A helical minibinder against a general stress protein

A tyrosine on one strand of the target, a general stress protein from Pseudomonadota, was ringed by side chains from a 90-residue minibinder. Nearby lay two methionines and, on a helix, a tryptophan. The structures and effects on binding described here are a prediction model's presumably reasonable guesses, and none was measured.

Target sequence: MSDKSPAEIREAMWKAMAASPYVMLGLTGKHQHSEPMYAVLDEDAHSEFWFYTKRDNRAAEGGPAMVQFVAKGHDLFACIAGTLTEESDPAVIDKYWSKQVEAWYEQGRQDPSLLMLRFDLDSAEIWETDQSLLGKLKMFTGQTIKGSDEAGSHAKVDV

Starting design: NEELLREAVEEVVYEFVEEFFGDEPEEDFQEIYEEIYEEVLEEILSEEHNLGGEPDEDDLLNIVFLYLAVTAPYYIRKFRRRLERRRRSQ

Folding the sequences together gives this model.
Amino acid sequence: MSDKSPAEIREAMWKAMAASPYVMLGLTGKHQHSEPMYAVLDEDAHSEFWFYTKRDNRAAEGGPAMVQFVAKGHDLFACIAGTLTEESDPAVIDKYWSKQVEAWYEQGRQDPSLLMLRFDLDSAEIWETDQSLLGKLKMFTGQTIKGSDEAGSHAKVDV
Amino acid sequence: NEELLREAVEEVVYEFVEEFFGDEPEEDFQEIYEEIYEEVLEEILSEEHNLGGEPDEDDLLNIVFLYLAVTAPYYIRKFRRRLERRRRSQ
Repeated sequence: MSDKSPAEIREAMWKAMAASPYVMLGLTGKHQHSEPMYAVLDEDAHSEFWFYTKRDNRAAEGGPAMVQFVAKGHDLFACIAGTLTEESDPAVIDKYWSKQVEAWYEQGRQDPSLLMLRFDLDSAEIWETDQSLLGKLKMFTGQTIKGSDEAGSHAKVDV
Repeated sequence: NEELLREAVEEVVYEFVEEFFGDEPEEDFQEIYEEIYEEVLEEILSEEHNLGGEPDEDDLLNIVFLYLAVTAPYYIRKFRRRLERRRRSQ
């Protein structure tokens, strides 16, 4: 784990995110808890992903932001620093549009409440455990996070 | 889907409170559990429109787990301070 190259670790994070892209998002410097979000992304890209949300969302103003992610198997955790901006390109908005997304917008893509945010990744701190400490925290078996003092592999990667 | 979310929140919050406050008197344990449960559930429901896809049961457990992982220090500090005050005033 700790001997993986930065590129290999970044690839592992991206694949884990593509498989179950639920994250926490928060603007840097705000006194607010992060909020759960569904990221849409291209599994072959590595430098950006997007969120469909509403214009009254606490992240709507954009700017420096943090994303927290944990893999479905709990064997990878990431804190990702980046920048949020509004995505205005109709081609991008259309690319990831689905029935599940559409259900939240009564007027579809033309709904005035629709805000698509683009997150450009700057860097990430990534923890992978080869001792399966975090990996044994399986939420569907009733396990919870034990304190934050346990660590597996840790890497910082630039994106 | 909301019923699955409630079950996920119930399970993850219970394990969290048991881990960090399991030795507390039942009245304190129950108060802490209920307060965290309601806050976590309310926050996730208020942001439900941000959860596009169709999360399955495992996705919902992961979402709740991640939320608590990010907010755990806040809840632990908040309730430990509250309990410390009660012991001193008793």

The binder's second helix ended against target W104, its following loop crossed that tyrosine, Y22, and its third helix lay over the strands bearing target M24 and V70.

The first variant, G53->E, changed a loop glycine that grazed target Y22, Y38 and Q100. Predicted affinity fell sharply, and the binder could not be placed reliably. The loop may need glycine's small size or backbone freedom here.

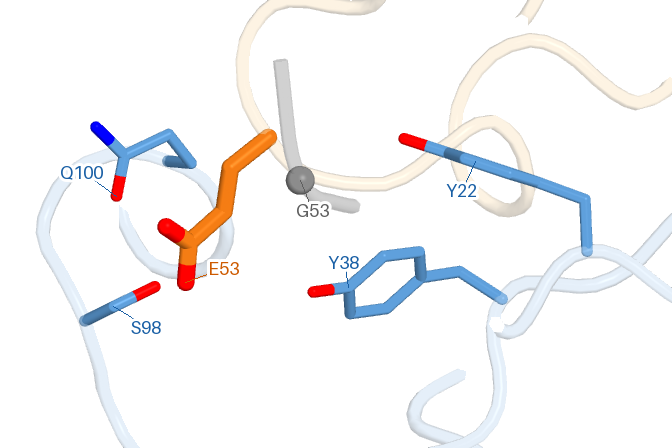
G53->E overlaid on the earlier pose near target Y22, Y38 and Q100, with the old side chain gray, the new one orange and target residues blue. Here and below, any dashes link polar atoms that lie close in one sampled model; the text follows the consensus of the predictions, so the two can differ.

L66->R replaced a third-helix leucine nestled against target V23, M24, Q68, F69 and V70. The variant was far inferior by the score and had no dependable pose. Burying a charge on this largely nonpolar patch was probably too costly.

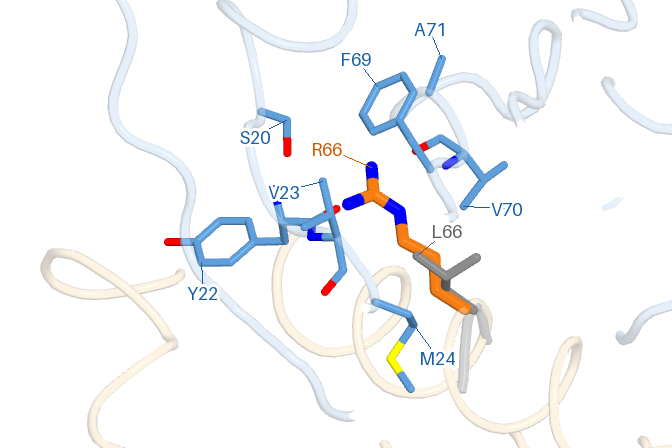
L66->R overlaid on the earlier pose, with target V23, M24, F69 and V70.

Near the end of the second helix, E48->Y altered a glutamate resting on target W104. It was predicted to diminish binding greatly, leaving the complex uncertain. A rigid ring may fit here less easily than a flexible, charged chain.

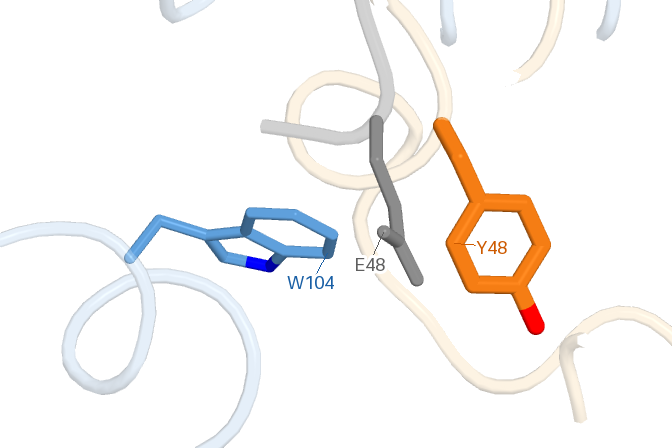
E48->Y beside target W104.

I63->Y enlarged a third-helix residue that leaned on target Y22. Predicted affinity dropped steeply, and no convincing arrangement emerged. There was probably too little room for a second ring.

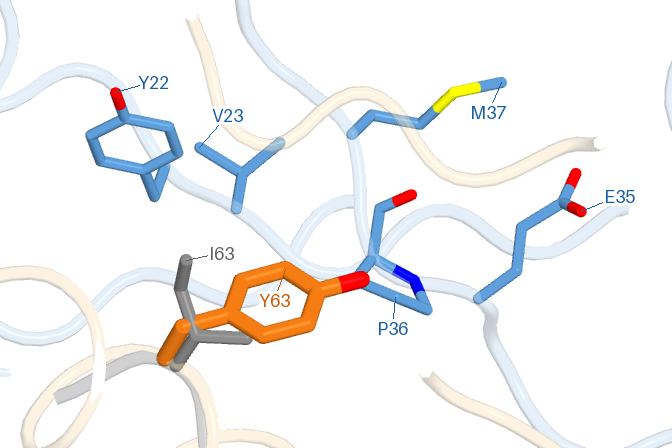
I63->Y overlaid on the earlier pose, with target Y22, P36 and M37.

In the loop, E54->I removed a glutamate that touched and hydrogen-bonded to target Q100. Predicted affinity was essentially unchanged, and the replacement was not kept. Isoleucine still touched Q100, suggesting that the hydrogen bond was worth little.

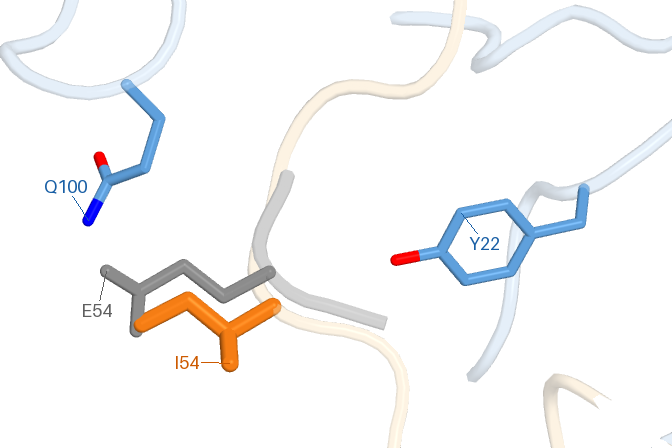
E54->I with target Y22 and Q100.

Y67->M exchanged a third-helix tyrosine lying on target M24. By the score it was much inferior, with no trustworthy binding mode. The ring may cover the target's methionine better, though that contact alone hardly explains so large a loss.

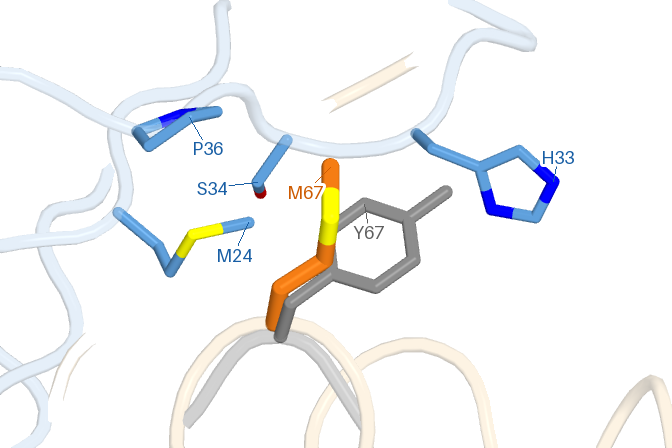
Y67->M overlaid on the earlier pose, with target M24, H33 and P36.

The next variant combined E48->V, H49->S, P55->V and I63->W. Binder E48 and H49 had touched target W104, H49 also K54, while P55 and I63 met target Y22. Together they were predicted to diminish binding severely, and the pose became uncertain. Crowding at 63 would echo the tyrosine result, but any of the four could have contributed.

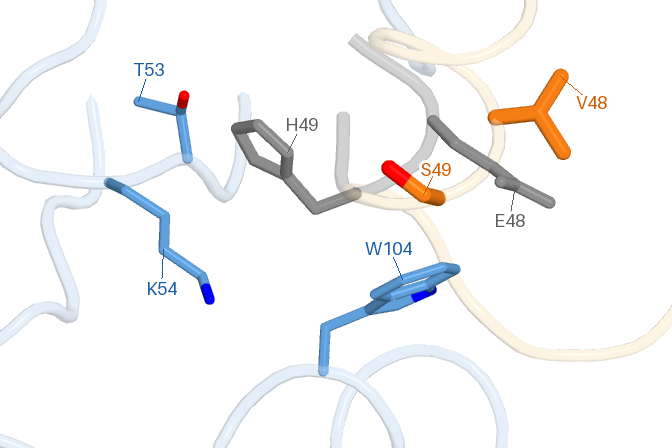
E48->V and H49->S overlaid on the earlier pose, with target T53, K54 and W104.

N62->W changed a third-helix asparagine that touched target V70 and hydrogen-bonded to its backbone. Predicted affinity plunged, and the binder found no reliable seat. The bulky indole probably could not fit so close to the strand.

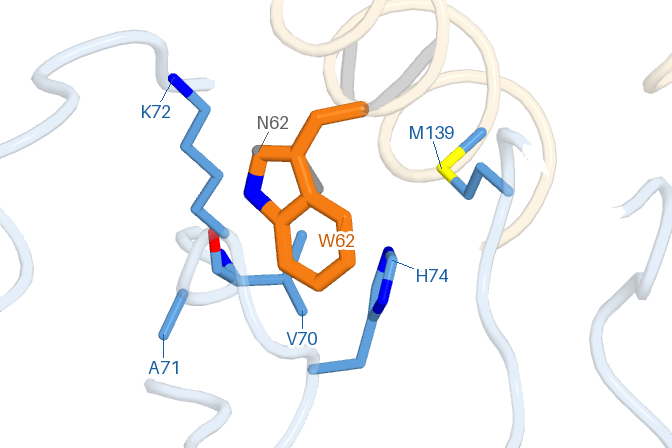
N62->W overlaid on the earlier pose, with target V70, A71, K72 and H74.

E19->S, P55->T and Y67->S came together. Binder E19, on the first helix, had no steady partner, whereas P55 and Y67 covered target Y22 and M24. The variant was far inferior by the score, without a credible pose. Putting small polar groups in place of two packing residues may be why, though neither was isolated.

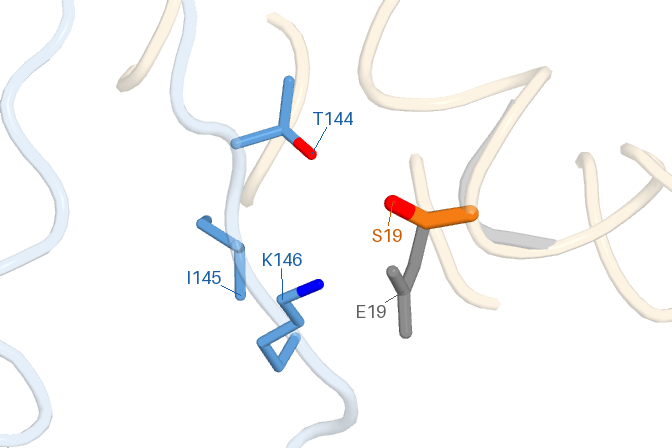
E19->S overlaid on the earlier pose, with target T144, I145 and K146.

E47->S shortened a second-helix glutamate that touched target P36 and formed a salt bridge with target R58, but also pressed against the acidic target E35. Predicted affinity rose, and this became the best design so far. Serine kept only the P36 contact, and binder F65 gained one with target F77. Relief from charge repulsion probably outweighed the lost salt bridge.

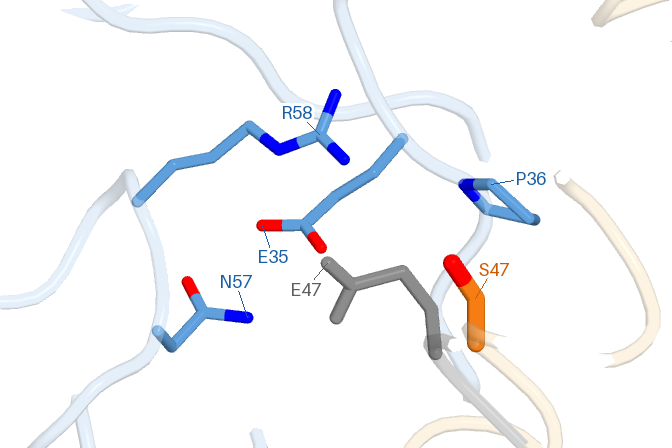
E47->S with target E35, P36 and R58.

On that background came L51->F, G52->N and Y67->L. The loop's L51 had sat on target Y22, P36 and M37, the G52 backbone had hydrogen-bonded to Y22, and Y67 had covered target M24. The combination was inferior by the score. Phenylalanine retained only P36, asparagine reached target Y38 and V101, and leucine still met M24. Poorer packing at 51 is one plausible cause.

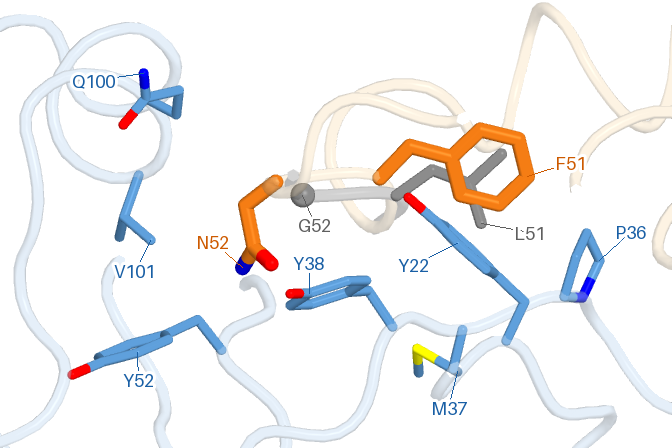
L51->F and G52->N with target Y22, P36, M37, Y38 and V101.

F65->Y added a hydroxyl to a third-helix ring surrounded by target V70, F77, L133, K136, L137 and F140. The score could hardly tell the two apart, and phenylalanine stayed. Tyrosine touched only target H74 and L133, while binder N62 regained a hydrogen bond to the target V70 backbone, lost with E47->S. These changes may have cancelled.

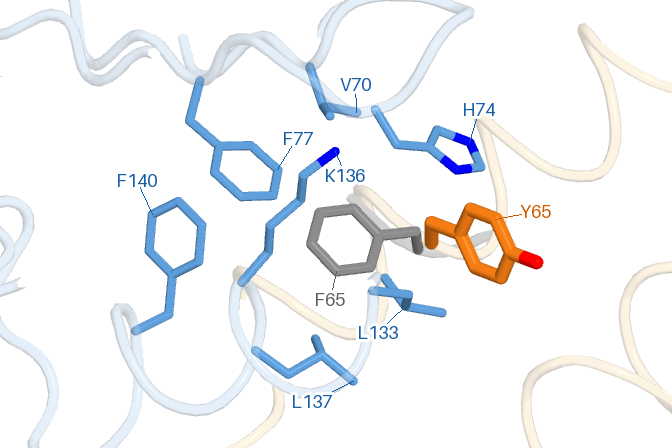
F65->Y with target V70, H74, F77, L133 and F140.

E54->P returned to the loop glutamate hydrogen-bonded to target Q100. It was predicted to boost binding and was carried forward. Proline rested against Q100, although several polar contacts elsewhere disappeared. Since isoleucine had touched the same residue without benefit, the gain may have come from stiffening the loop.

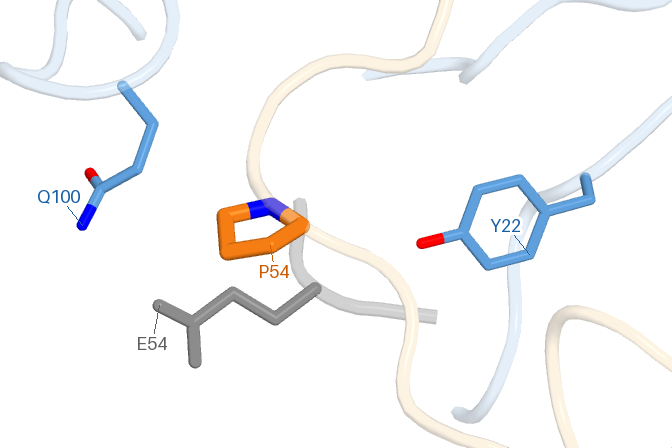
E54->P with target Y22 and Q100.

Another variant joined H49->E, L51->I, Y67->R and L68->I. Binder H49 had touched target K54 and W104, L51 the Y22, P36 and M37 patch, Y67 target M24, and L68, faintly, L137. Predicted affinity fell. Arginine kept M24 and bonded to the target S34 backbone, and I68 met L137. More strikingly, E49 took over the leucine's patch, I51 moved to target Y52, W104 and Y105, and binder N50 lost its backbone bond to target Y38. The segment seemed to have slipped, putting a charge on a nonpolar surface.

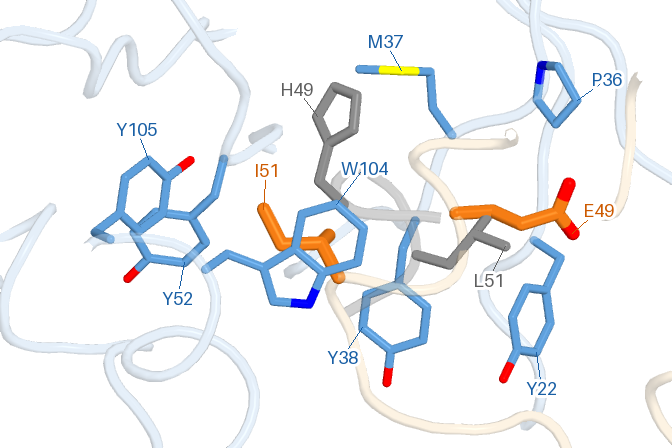
H49->E and L51->I with target Y22, P36, M37, Y52 and W104.

N50->V, L51->Y and L66->N altered two contact regions at once. Binder N50 had touched target M37 and hydrogen-bonded to T53 and the Y38 backbone, and the leucines had occupied their patches by target Y22 and M24. The set was predicted to diminish binding greatly. Both V50 and Y51 now lay against target W104, away from M37, while N66 touched only target M24 and V70, bonding to the latter's backbone. Both anchors were probably weakened, in unknown proportions.

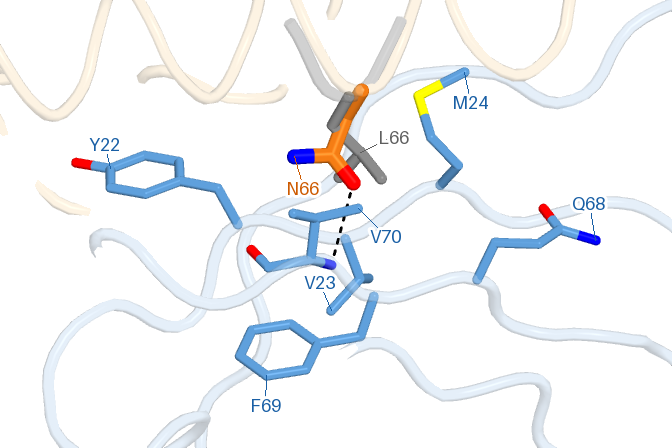
L66->N with target V23, M24, Q68, F69 and V70.

Next were E48->R, at the residue on target W104, and the third-helix replacements D58->E and A72->H, where the old side chains only brushed target K72 and T141. This variant was superior by the score, and all three were kept. Arginine stayed on W104, glutamate reached K72, and histidine met target F140. A cation against the indole and longer reach at the edges could each have helped.

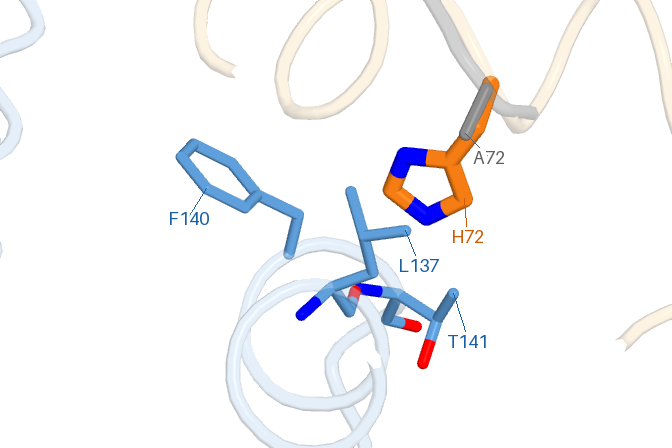
A72->H with target L137, F140 and T141.

E43->D, G52->T, L60->Y and T71->R followed. Binder E43 had a salt bridge with target R58, the G52 backbone now bonded to target W104, L60 had no steady partner, and T71 skimmed target H33. Predicted affinity rose, making this the best design so far. Threonine packed against target V101, and arginine lay on H33 and bonded to the target S34 backbone, despite approaching the like-charged R58. Neither D43 nor Y60 held a steady contact. The added packing may explain the gain, but no replacement can be credited alone.

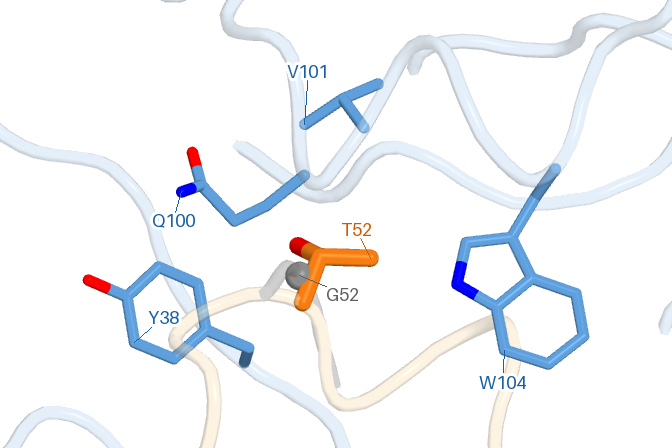
G52->T with target Y38, Q100, V101 and W104.

L51->V trimmed the leucine on target Y22, P36 and M37. It was inferior by the score, so leucine remained. Valine kept Y22 and P36 but lost M37, apparently too short to span the patch.

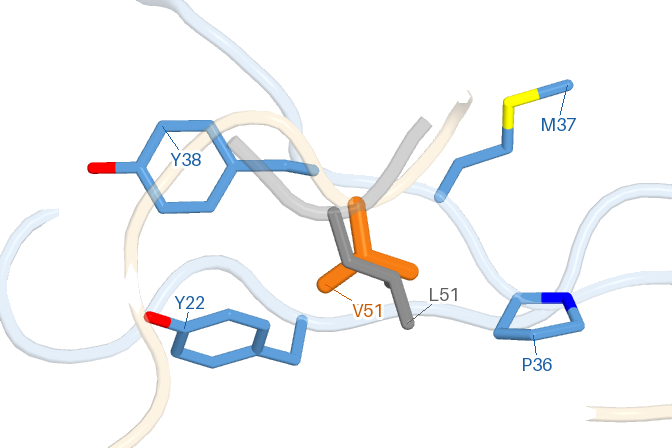
L51->V with target Y22, P36 and M37.

The overall best design carried E43->D, E47->S, E48->R, G52->T, E54->P, D58->E, L60->Y, T71->R and A72->H. It was far superior to the start by the score, with a confidently predicted interface.

Final design: NEELLREAVEEVVYEFVEEFFGDEPEEDFQEIYEEIYEEVLEDILSSRHNLTGPPDEEDYLNIVFLYLAVRHPYYIRKFRRRLERRRRSQ

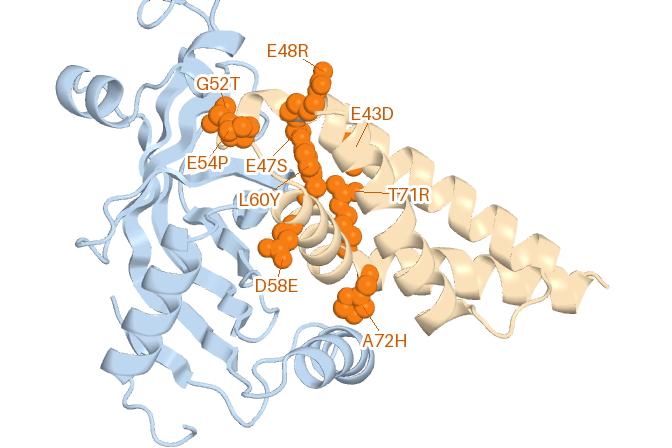
The final complex, with the target pale blue, the binder pale orange and side chains differing from the start as orange spheres.

For this target, the predictions favor a close-fitting nonpolar core: binder L51 across target Y22, P36 and M37, I63 and P55 on Y22, and L66 and Y67 on M24 and its neighbors. Binder N50 and N62 supply compact hydrogen bonding to the target's strands, and D56 and D59 pair with target K72. The loop does best with glycine at 53 and proline at 54, position 47 with a small neutral residue beside target E35, and position 65 with either phenylalanine or tyrosine. Arginines at 48 and 71, threonine at 52, glutamate at 58 and histidine at 72 look useful, though they were only tested in groups. The predictions argue against a charge at 53 or 66, large rings at 48, 62 or 63, and giving up the leucine at 51 or the tyrosine at 67.